# Fitting a nanobody to a DUF5678 protein

A tryptophan stands on a strand of the target, with the methionines of a helix for neighbours and glutamates farther along that helix. This site belongs to a DUF5678 domain-containing protein from Oscillatoriales, and the binder is a nanobody. Every structure and every verdict on binding here comes from computation, with nothing measured.

Target sequence: MINTSETHFNPRLGKVFPGREPNPEEIEKVEAEMQALMKRCDEIFEAAKPKLIDDYYDWYMVIEPESGDYFIDKDDKVAIQKAREKHQDTWCAVYGINETGACCRV

Starting nanobody: EVQLVESGGGVVQPGGSLRLSCAASGSSVSINIMAWYRQAPGKQRELVALILRSGSTQSADSVKGRFTISRVNAKDTVYLQMNSLRPEDTALYYCYMLRATGRLFRRYWGQGTLVTVSS

Predicted starting complex, target first:
Amino acid sequence: MINTSETHFNPRLGKVFPGREPNPEEIEKVEAEMQALMKRCDEIFEAAKPKLIDDYYDWYMVIEPESGDYFIDKDDKVAIQKAREKHQDTWCAVYGINETGACCRV
Amino acid sequence: EVQLVESGGGVVQPGGSLRLSCAASGSSVSINIMAWYRQAPGKQRELVALILRSGSTQSADSVKGRFTISRVNAKDTVYLQMNSLRPEDTALYYCYMLRATGRLFRRYWGQGTLVTVSS
């Protein structure tokens, strides 16, 4: 279910709410859940990094946090496509395979 | 392509103030979670303050009451007002953006701006 602006889409995990504006507490809860998903992705990244960083430096890694799956490629679009072939409609995070996980070079 | 450019770092005496700026391009500060992190020599990078898409803010306990994150959406800029600076605030300060589009998270970091608080 894709929602570009809307009444029925909750950005958190795809749940749809009735057509009202979320209050500040609901927004903060959704954003806290996004941060929790990213924390889980960080844990998966840090565990995988020592095995990958020497051979795949600055490749991309796409992590699906609920399964713990990750997918790599030189091209971020390809890594994302690999993830979406298995996980069509779940949250994923994109990392660079480097010391910080940053996707843009610093 | 998202780019974050920090500025405003410098050398200041204890008790002084600085204001850091982070200019964003490639995406808006209003639709993303924005934050400041810092890294002192020999330490891990740590969160200093963040501003949620709603406008709500959070700060680390070590800087609460002294540092304030804010944003000006029309300028695509995020600020960190740092007051009552201490030597332990010396660090490289990084702007951070968490972007979520199409159930896909991406993180962006700036290059950092150095803050030195010397006695």

Numbering is sequential along each chain and follows no antibody scheme. The nanobody's binding loops are CDR1, CDR2 and CDR3. At the start, CDR2 meets the helix at target E31, while CDR3 pairs backbone to backbone with the strand carrying the tryptophan, target W91. Each trial makes its substitutions in the running best nanobody and is judged against it.

## Along the target helix

Problem: Can you tell whether L52V in CDR2, with R107K in CDR3, affects binding?

Solution: The pair doesn't appear to change predicted binding. Valine rests against target E31 as leucine does. Lysine keeps the salt bridge to target D42 and the contact with target M38, and adds target Y95. Both substitutions conserve their chemistry, and the start remains the running best.

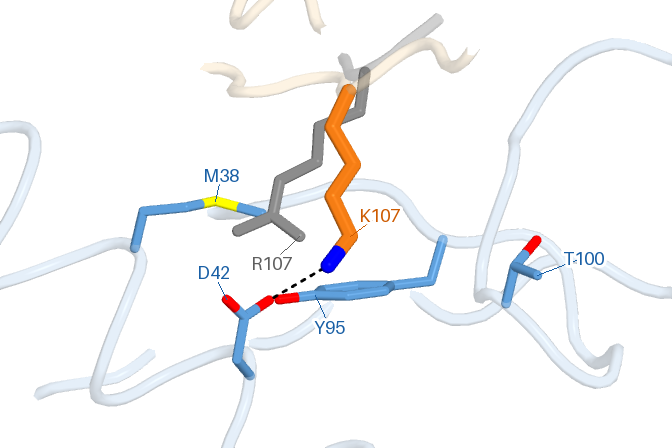
R107K beside target M38, D42, Y95 and T100, with the old side chain gray, the new one orange and target residues blue. Dashes in these pictures mark polar contacts in a single prediction; the text goes by what most predictions agree on, which may be fewer bonds.

Problem: What do you predict for complex formation with S54T in CDR2?

Solution: S54T is predicted to favour it. Serine only grazes target I27 and E31, whereas threonine settles against target P24, I27 and E28 and hydrogen-bonds to that glutamate. Its extra methyl probably fills space while helping to aim the hydroxyl. S54T is carried forward.

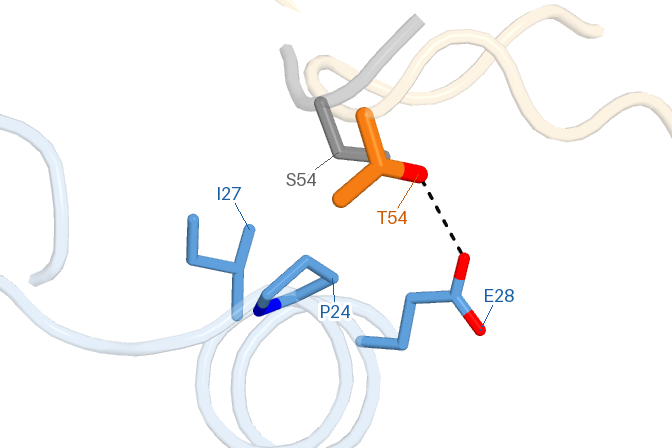
S54T beside target P24, I27 and E28.

Problem: Is binding worse or better with R53S in CDR2 and F105L in CDR3?

Solution: Far worse, the prediction says. In the running best, R53 forms a salt bridge with target E31, and F105 lies among target M34, L37, M38, W91 and A93. The variant cannot be placed reliably, so we can neither read its contacts nor divide the blame.

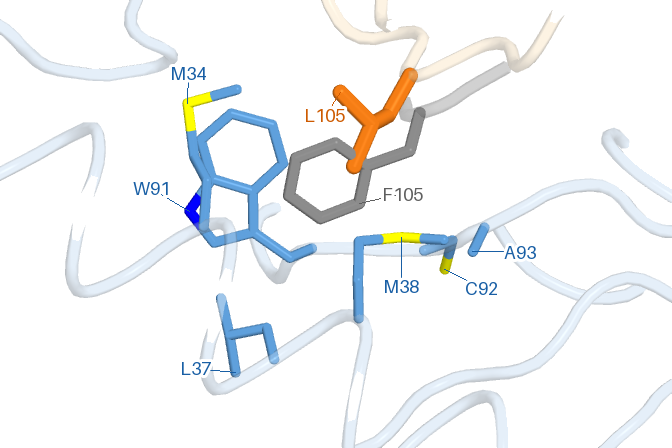
F105L, with the variant laid onto the earlier pose, near target M34, L37, M38 and W91.

Problem: Does N32H in CDR1 affect how the nanobody binds?

Solution: It seems to: predicted binding weakens. Neither residue touches the target consistently, but elsewhere R53 and G102 lose hydrogen bonds to the backbone of target R12 and P11, and R103 leaves target F9. The bulkier ring may act indirectly, by nudging neighbouring loops.

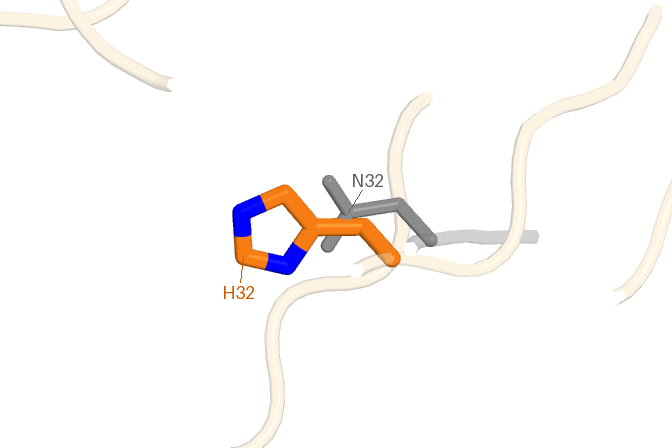
N32H, with no target residue near enough to draw.

Problem: How would you expect R53E to bear on complex formation?

Solution: R53E is predicted to disfavour it. The salt bridge to target E31 goes, the pose shifts, and the new glutamate hydrogen-bonds to target N10. T54 also loses its hydrogen bond to target E28, and new CDR3 contacts do not compensate. Repulsion from the helix's acidic face is a plausible cause.

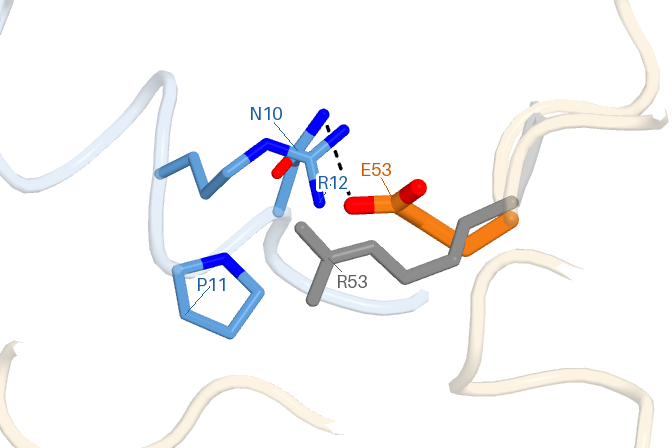
R53E, with the old binder laid onto the new pose, near target N10, P11 and R12.

Problem: Is binding worse or better with S56F in CDR2?

Solution: Worse, as modelled. Serine hydrogen-bonds to target E28, while phenylalanine has no hydroxyl and finds no lasting partner. The nanobody shifts, and R53 loses its salt bridge to target E31. A small polar side chain seems better suited here.

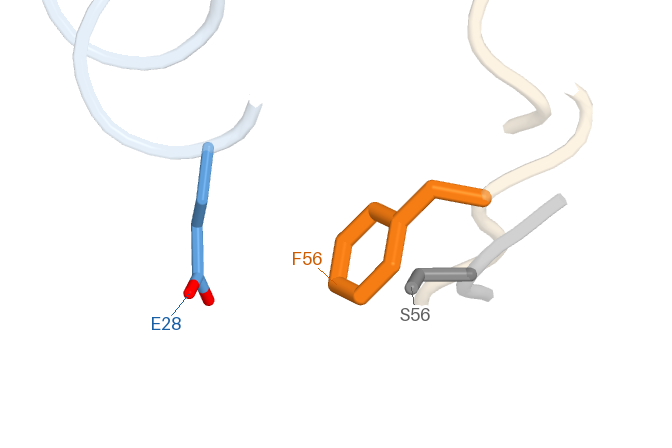
S56F beside target E28.

## Around the strand and the methionine patch

Problem: Do R103G and F105L, both in CDR3, affect binding?

Solution: Together they don't appear to, by the prediction, and the running best stands. Glycine gives up arginine's contacts with target F9, G14, D89, T90 and W91, and leucine no longer reaches target L37. Backbone pairing with target C92 and V94 survives, though the contacts don't explain why the losses cost so little.

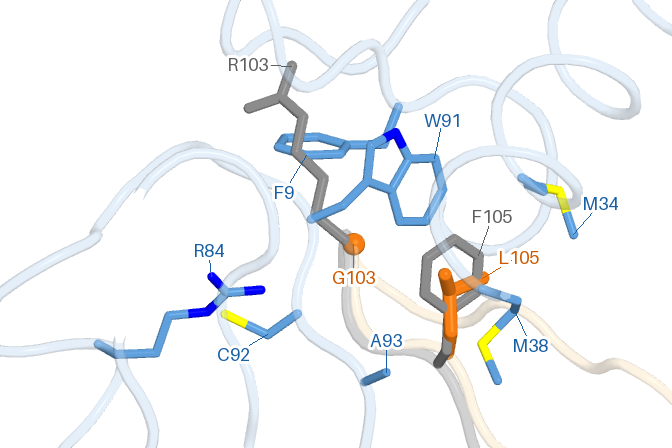
R103G and F105L among target F9, M34, M38, R84 and W91.

Problem: What do you predict for complex formation with R103Q?

Solution: R103Q is predicted to disfavour it. Glutamine keeps the main-chain hydrogen bonds to target R84 and C92 and still leans on target T90 and W91, but loses target F9, G14 and D89. Shorter reach may matter, although the previous pair tolerates glycine, so length cannot be the whole story.

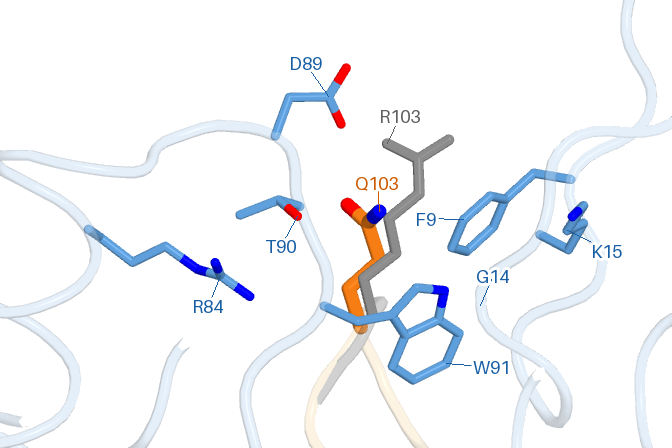
R103Q among target F9, G14, D89, T90 and W91.

Problem: Is binding worse or better with R103G and F105P?

Solution: It is predicted to be far worse. No dependable pose emerges. In the running best, the backbone of F105 pairs with target C92 and V94, and proline, which lacks an amide hydrogen, fits such pairing poorly. Since R103G is tolerated alongside F105L, the comparison points to the proline.

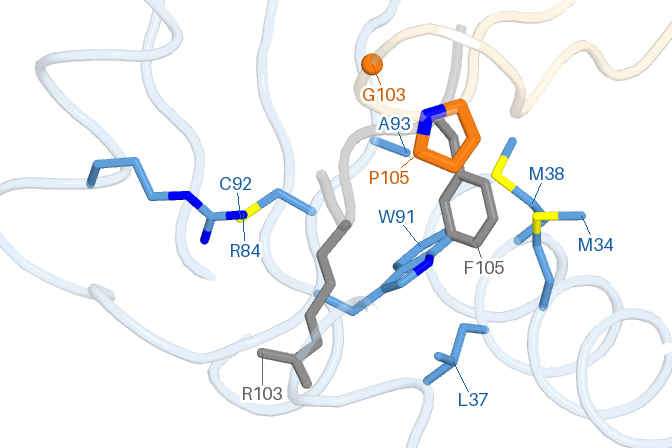
R103G and F105P near target M34, M38, R84, W91 and C92.

Problem: Can you tell whether I31E in CDR1, with F105I, affects binding?

Solution: It seems to: predicted binding improves. The nanobody's residue 31 leaves target R12 and gains no regular partner. I105 lets go of target L37 but keeps target M34, M38, W91 and A93, along with the strand pairing. Beta-branched isoleucine may suit a strand, but neither substitution can claim the credit alone. Both join S54T in the running best.

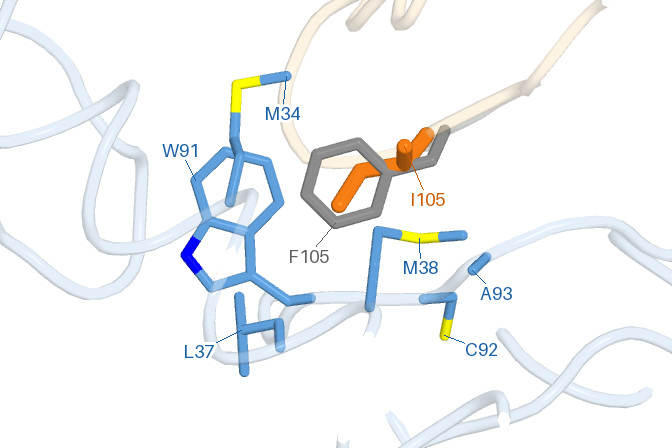
F105I among target M34, L37, M38, W91 and A93.

Problem: What should A100L and R103Y, both in CDR3, do to complex formation?

Solution: They are predicted to disfavour it strongly. Leucine touches target M34 and W91 just as alanine does. In the running best, R103 now hydrogen-bonds to the backbone of the target loop from N10 to L13; tyrosine loses that loop and lies against target D89, T90 and W91. That loss is a likely contributor, though leucine's bulk may also matter.

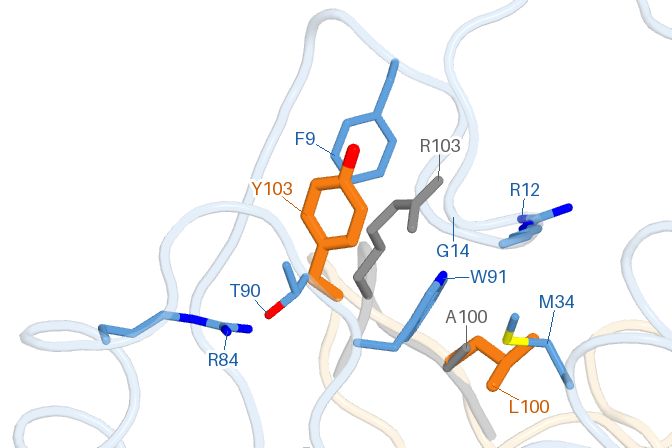
A100L and R103Y among target R12, M34, T90 and W91.

Problem: Is binding worse or better with R103G alone?

Solution: Far worse, as computed. Main-chain hydrogen bonds to target R84 and C92 persist, but the grip on the target's N10 to G14 loop vanishes, as does packing against target T90 and W91. Glycine is tolerated alongside F105L in the earlier background, so arginine's value apparently depends on the surrounding sequence.

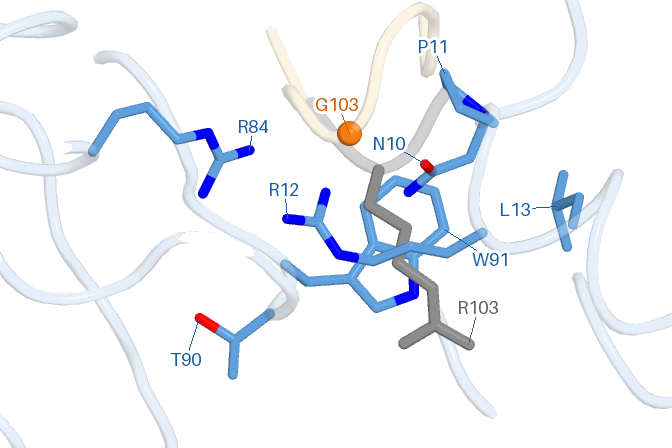
R103G beside target N10, P11, R12, L13 and W91.

Problem: Does pairing L52K with R103N affect binding?

Solution: It doesn't appear to; predicted binding is about level. Lysine leaves target E31 and forms a salt bridge with target E28. Asparagine loses the hydrogen bonds to the target loop but makes others with target R84 and the backbone of target D89 and T90. Gains at either position may offset the loss. The running best is unchanged.

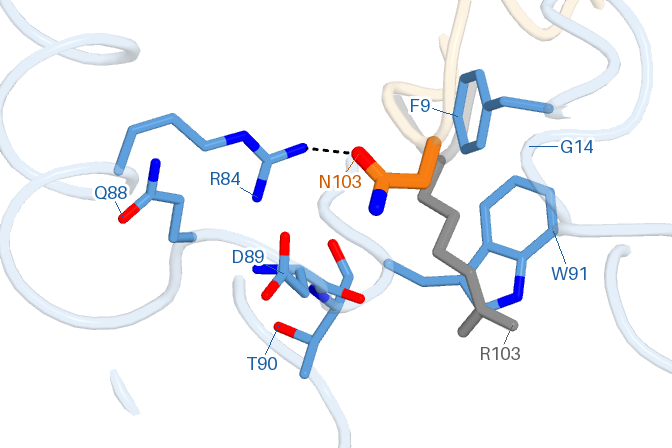
R103N among target G14, R84, D89, T90 and W91.

## Beside the helix's glutamates

Problem: What do you predict for complex formation with I33T in CDR1 and R99S in CDR3?

Solution: The pair is predicted to disfavour it strongly. Threonine trades packing against target E31 for a hydrogen bond to it. Serine loses arginine's faint touch on target M34, and neighbouring L98 comes off target M38. These modest changes do not explain so large a drop.

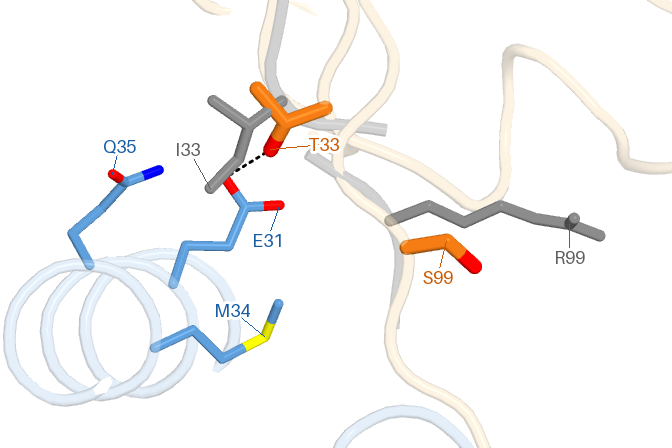
I33T and R99S near target E31, M34 and Q35.

Problem: Is binding worse or better with R53Q?

Solution: Worse, by the prediction. Glutamine keeps the main-chain hydrogen bond to target E31 but loses the salt bridge and the contact with target I27. With both a neutral and an acidic replacement falling short, positive charge probably matters here.

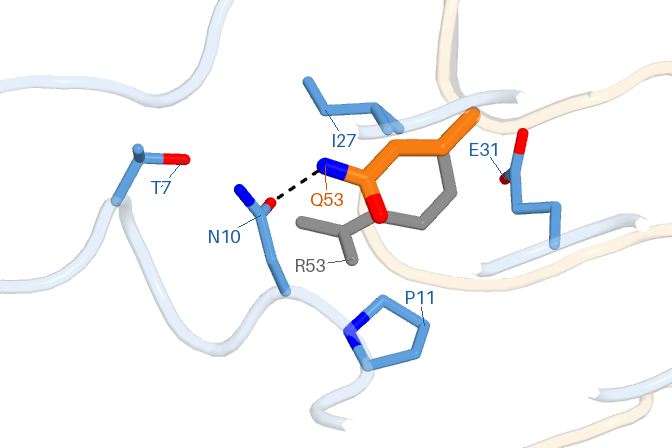
R53Q near target N10, P11, I27 and E31.

Problem: Does L52N affect how the nanobody binds?

Solution: It doesn't appear to alter predicted binding. Leucine rests on target E28 and E31, which asparagine merely brushes, so that packing seems to contribute little. The running best keeps its leucine.

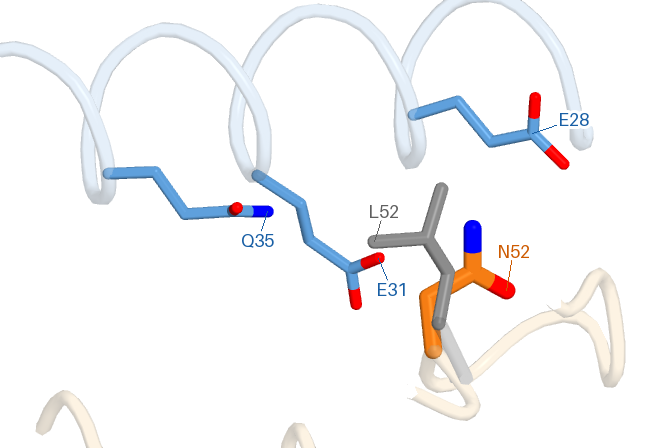
L52N beside target E28, E31 and Q35.

## Where CDR3 faces target I80 and R84

Problem: How would you expect G102D and R103L to bear on complex formation?

Solution: They are predicted to disfavour it heavily. Aspartate gains a main-chain hydrogen bond to target R84 that glycine lacks. Leucine lies against target D89, T90 and W91, but its nonpolar side chain cannot hydrogen-bond to the target loop. This echoes R103G in the same background, although G102D may share the blame.

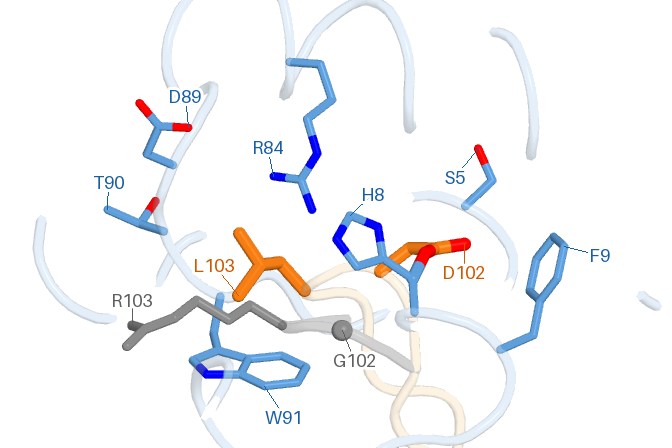
G102D and R103L among target F9, R84, D89, T90 and W91.

Problem: Is binding worse or better with L104W?

Solution: Worse, as modelled. Leucine nestles among target I80, C92 and V94. Tryptophan reaches target V62 and R84 but leaves target V94, and the backbone of R103 loses its hydrogen bond to target R84. The large ring may crowd this corner.

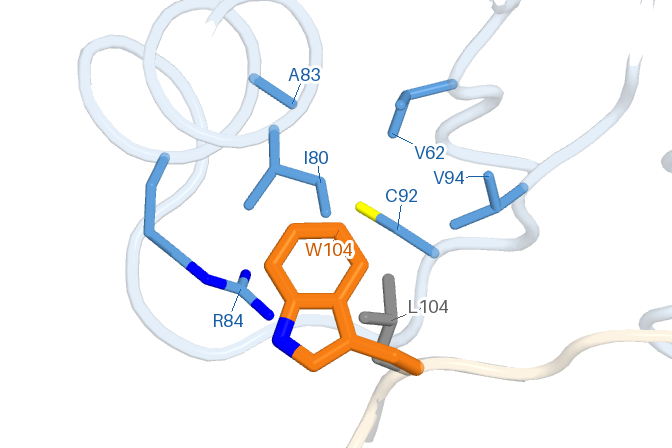
L104W among target V62, I80, R84, C92 and V94.

Problem: Can you tell whether L104Y affects binding?

Solution: It seems to: predicted binding weakens. Tyrosine keeps leucine's partners, yet R103 again loses its hydrogen bond to target R84, and I105 slips off target A93. Both aromatic substitutions appear to fit at their neighbours' expense.

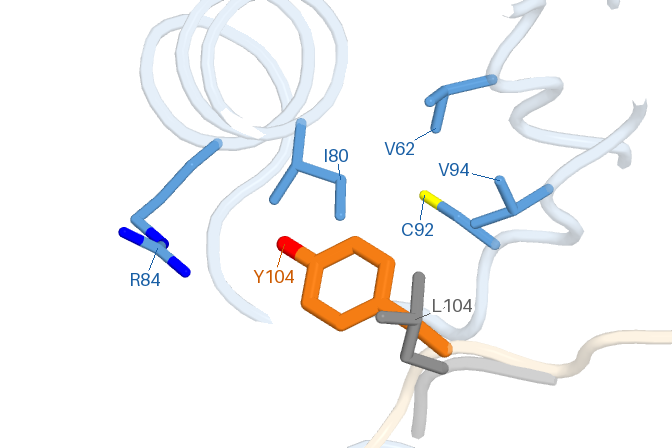
L104Y among target V62, I80, R84, C92 and V94.

## The whole interface

The overall best carries I31E, S54T and F105I. Its modelled interface is confident, and it is predicted to bind far better than the start.

Final nanobody: EVQLVESGGGVVQPGGSLRLSCAASGSSVSENIMAWYRQAPGKQRELVALILRTGSTQSADSVKGRFTISRVNAKDTVYLQMNSLRPEDTALYYCYMLRATGRLIRRYWGQGTLVTVSS

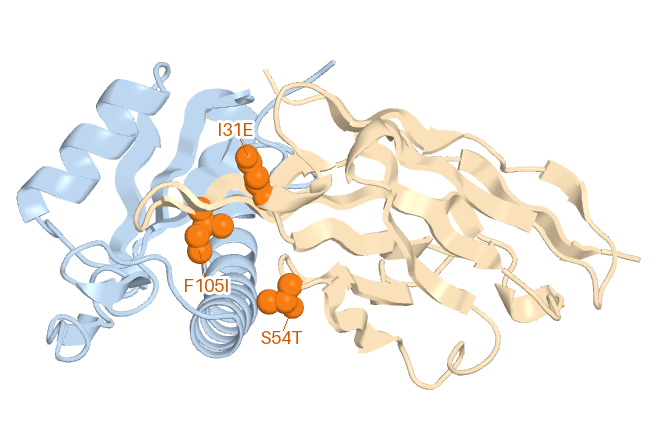
The whole final complex, with the target pale blue, the nanobody pale orange and side chains that differ from the start as orange spheres.

So what does this target want? The predictions favour a CDR3 whose backbone at 103 and 105 pairs with target C92 and V94. They favour leucine at 104 against target I80, and a hydrophobic residue at 105, isoleucine in the best design, among target M34, M38 and W91. At 103 they favour arginine reaching the loop around target R12; glycine and asparagine hold level only with a second substitution. R106 and R107 complete this stretch with salt bridges to target D76 and D42, though no trial removes those charges.

Along the helix, the predictions favour arginine at 53 opposite target E31, with threonine at 54 and serine at 56 offering hydroxyls to target E28. Nanobody position 52 is forgiving. They argue against a neutral or acidic residue at 53, aromatic bulk at 56 or 104, and proline at 105. They also counsel keeping the nanobody's N32 and its I33 and R99 pair, since residues with little target contact can still be costly to change.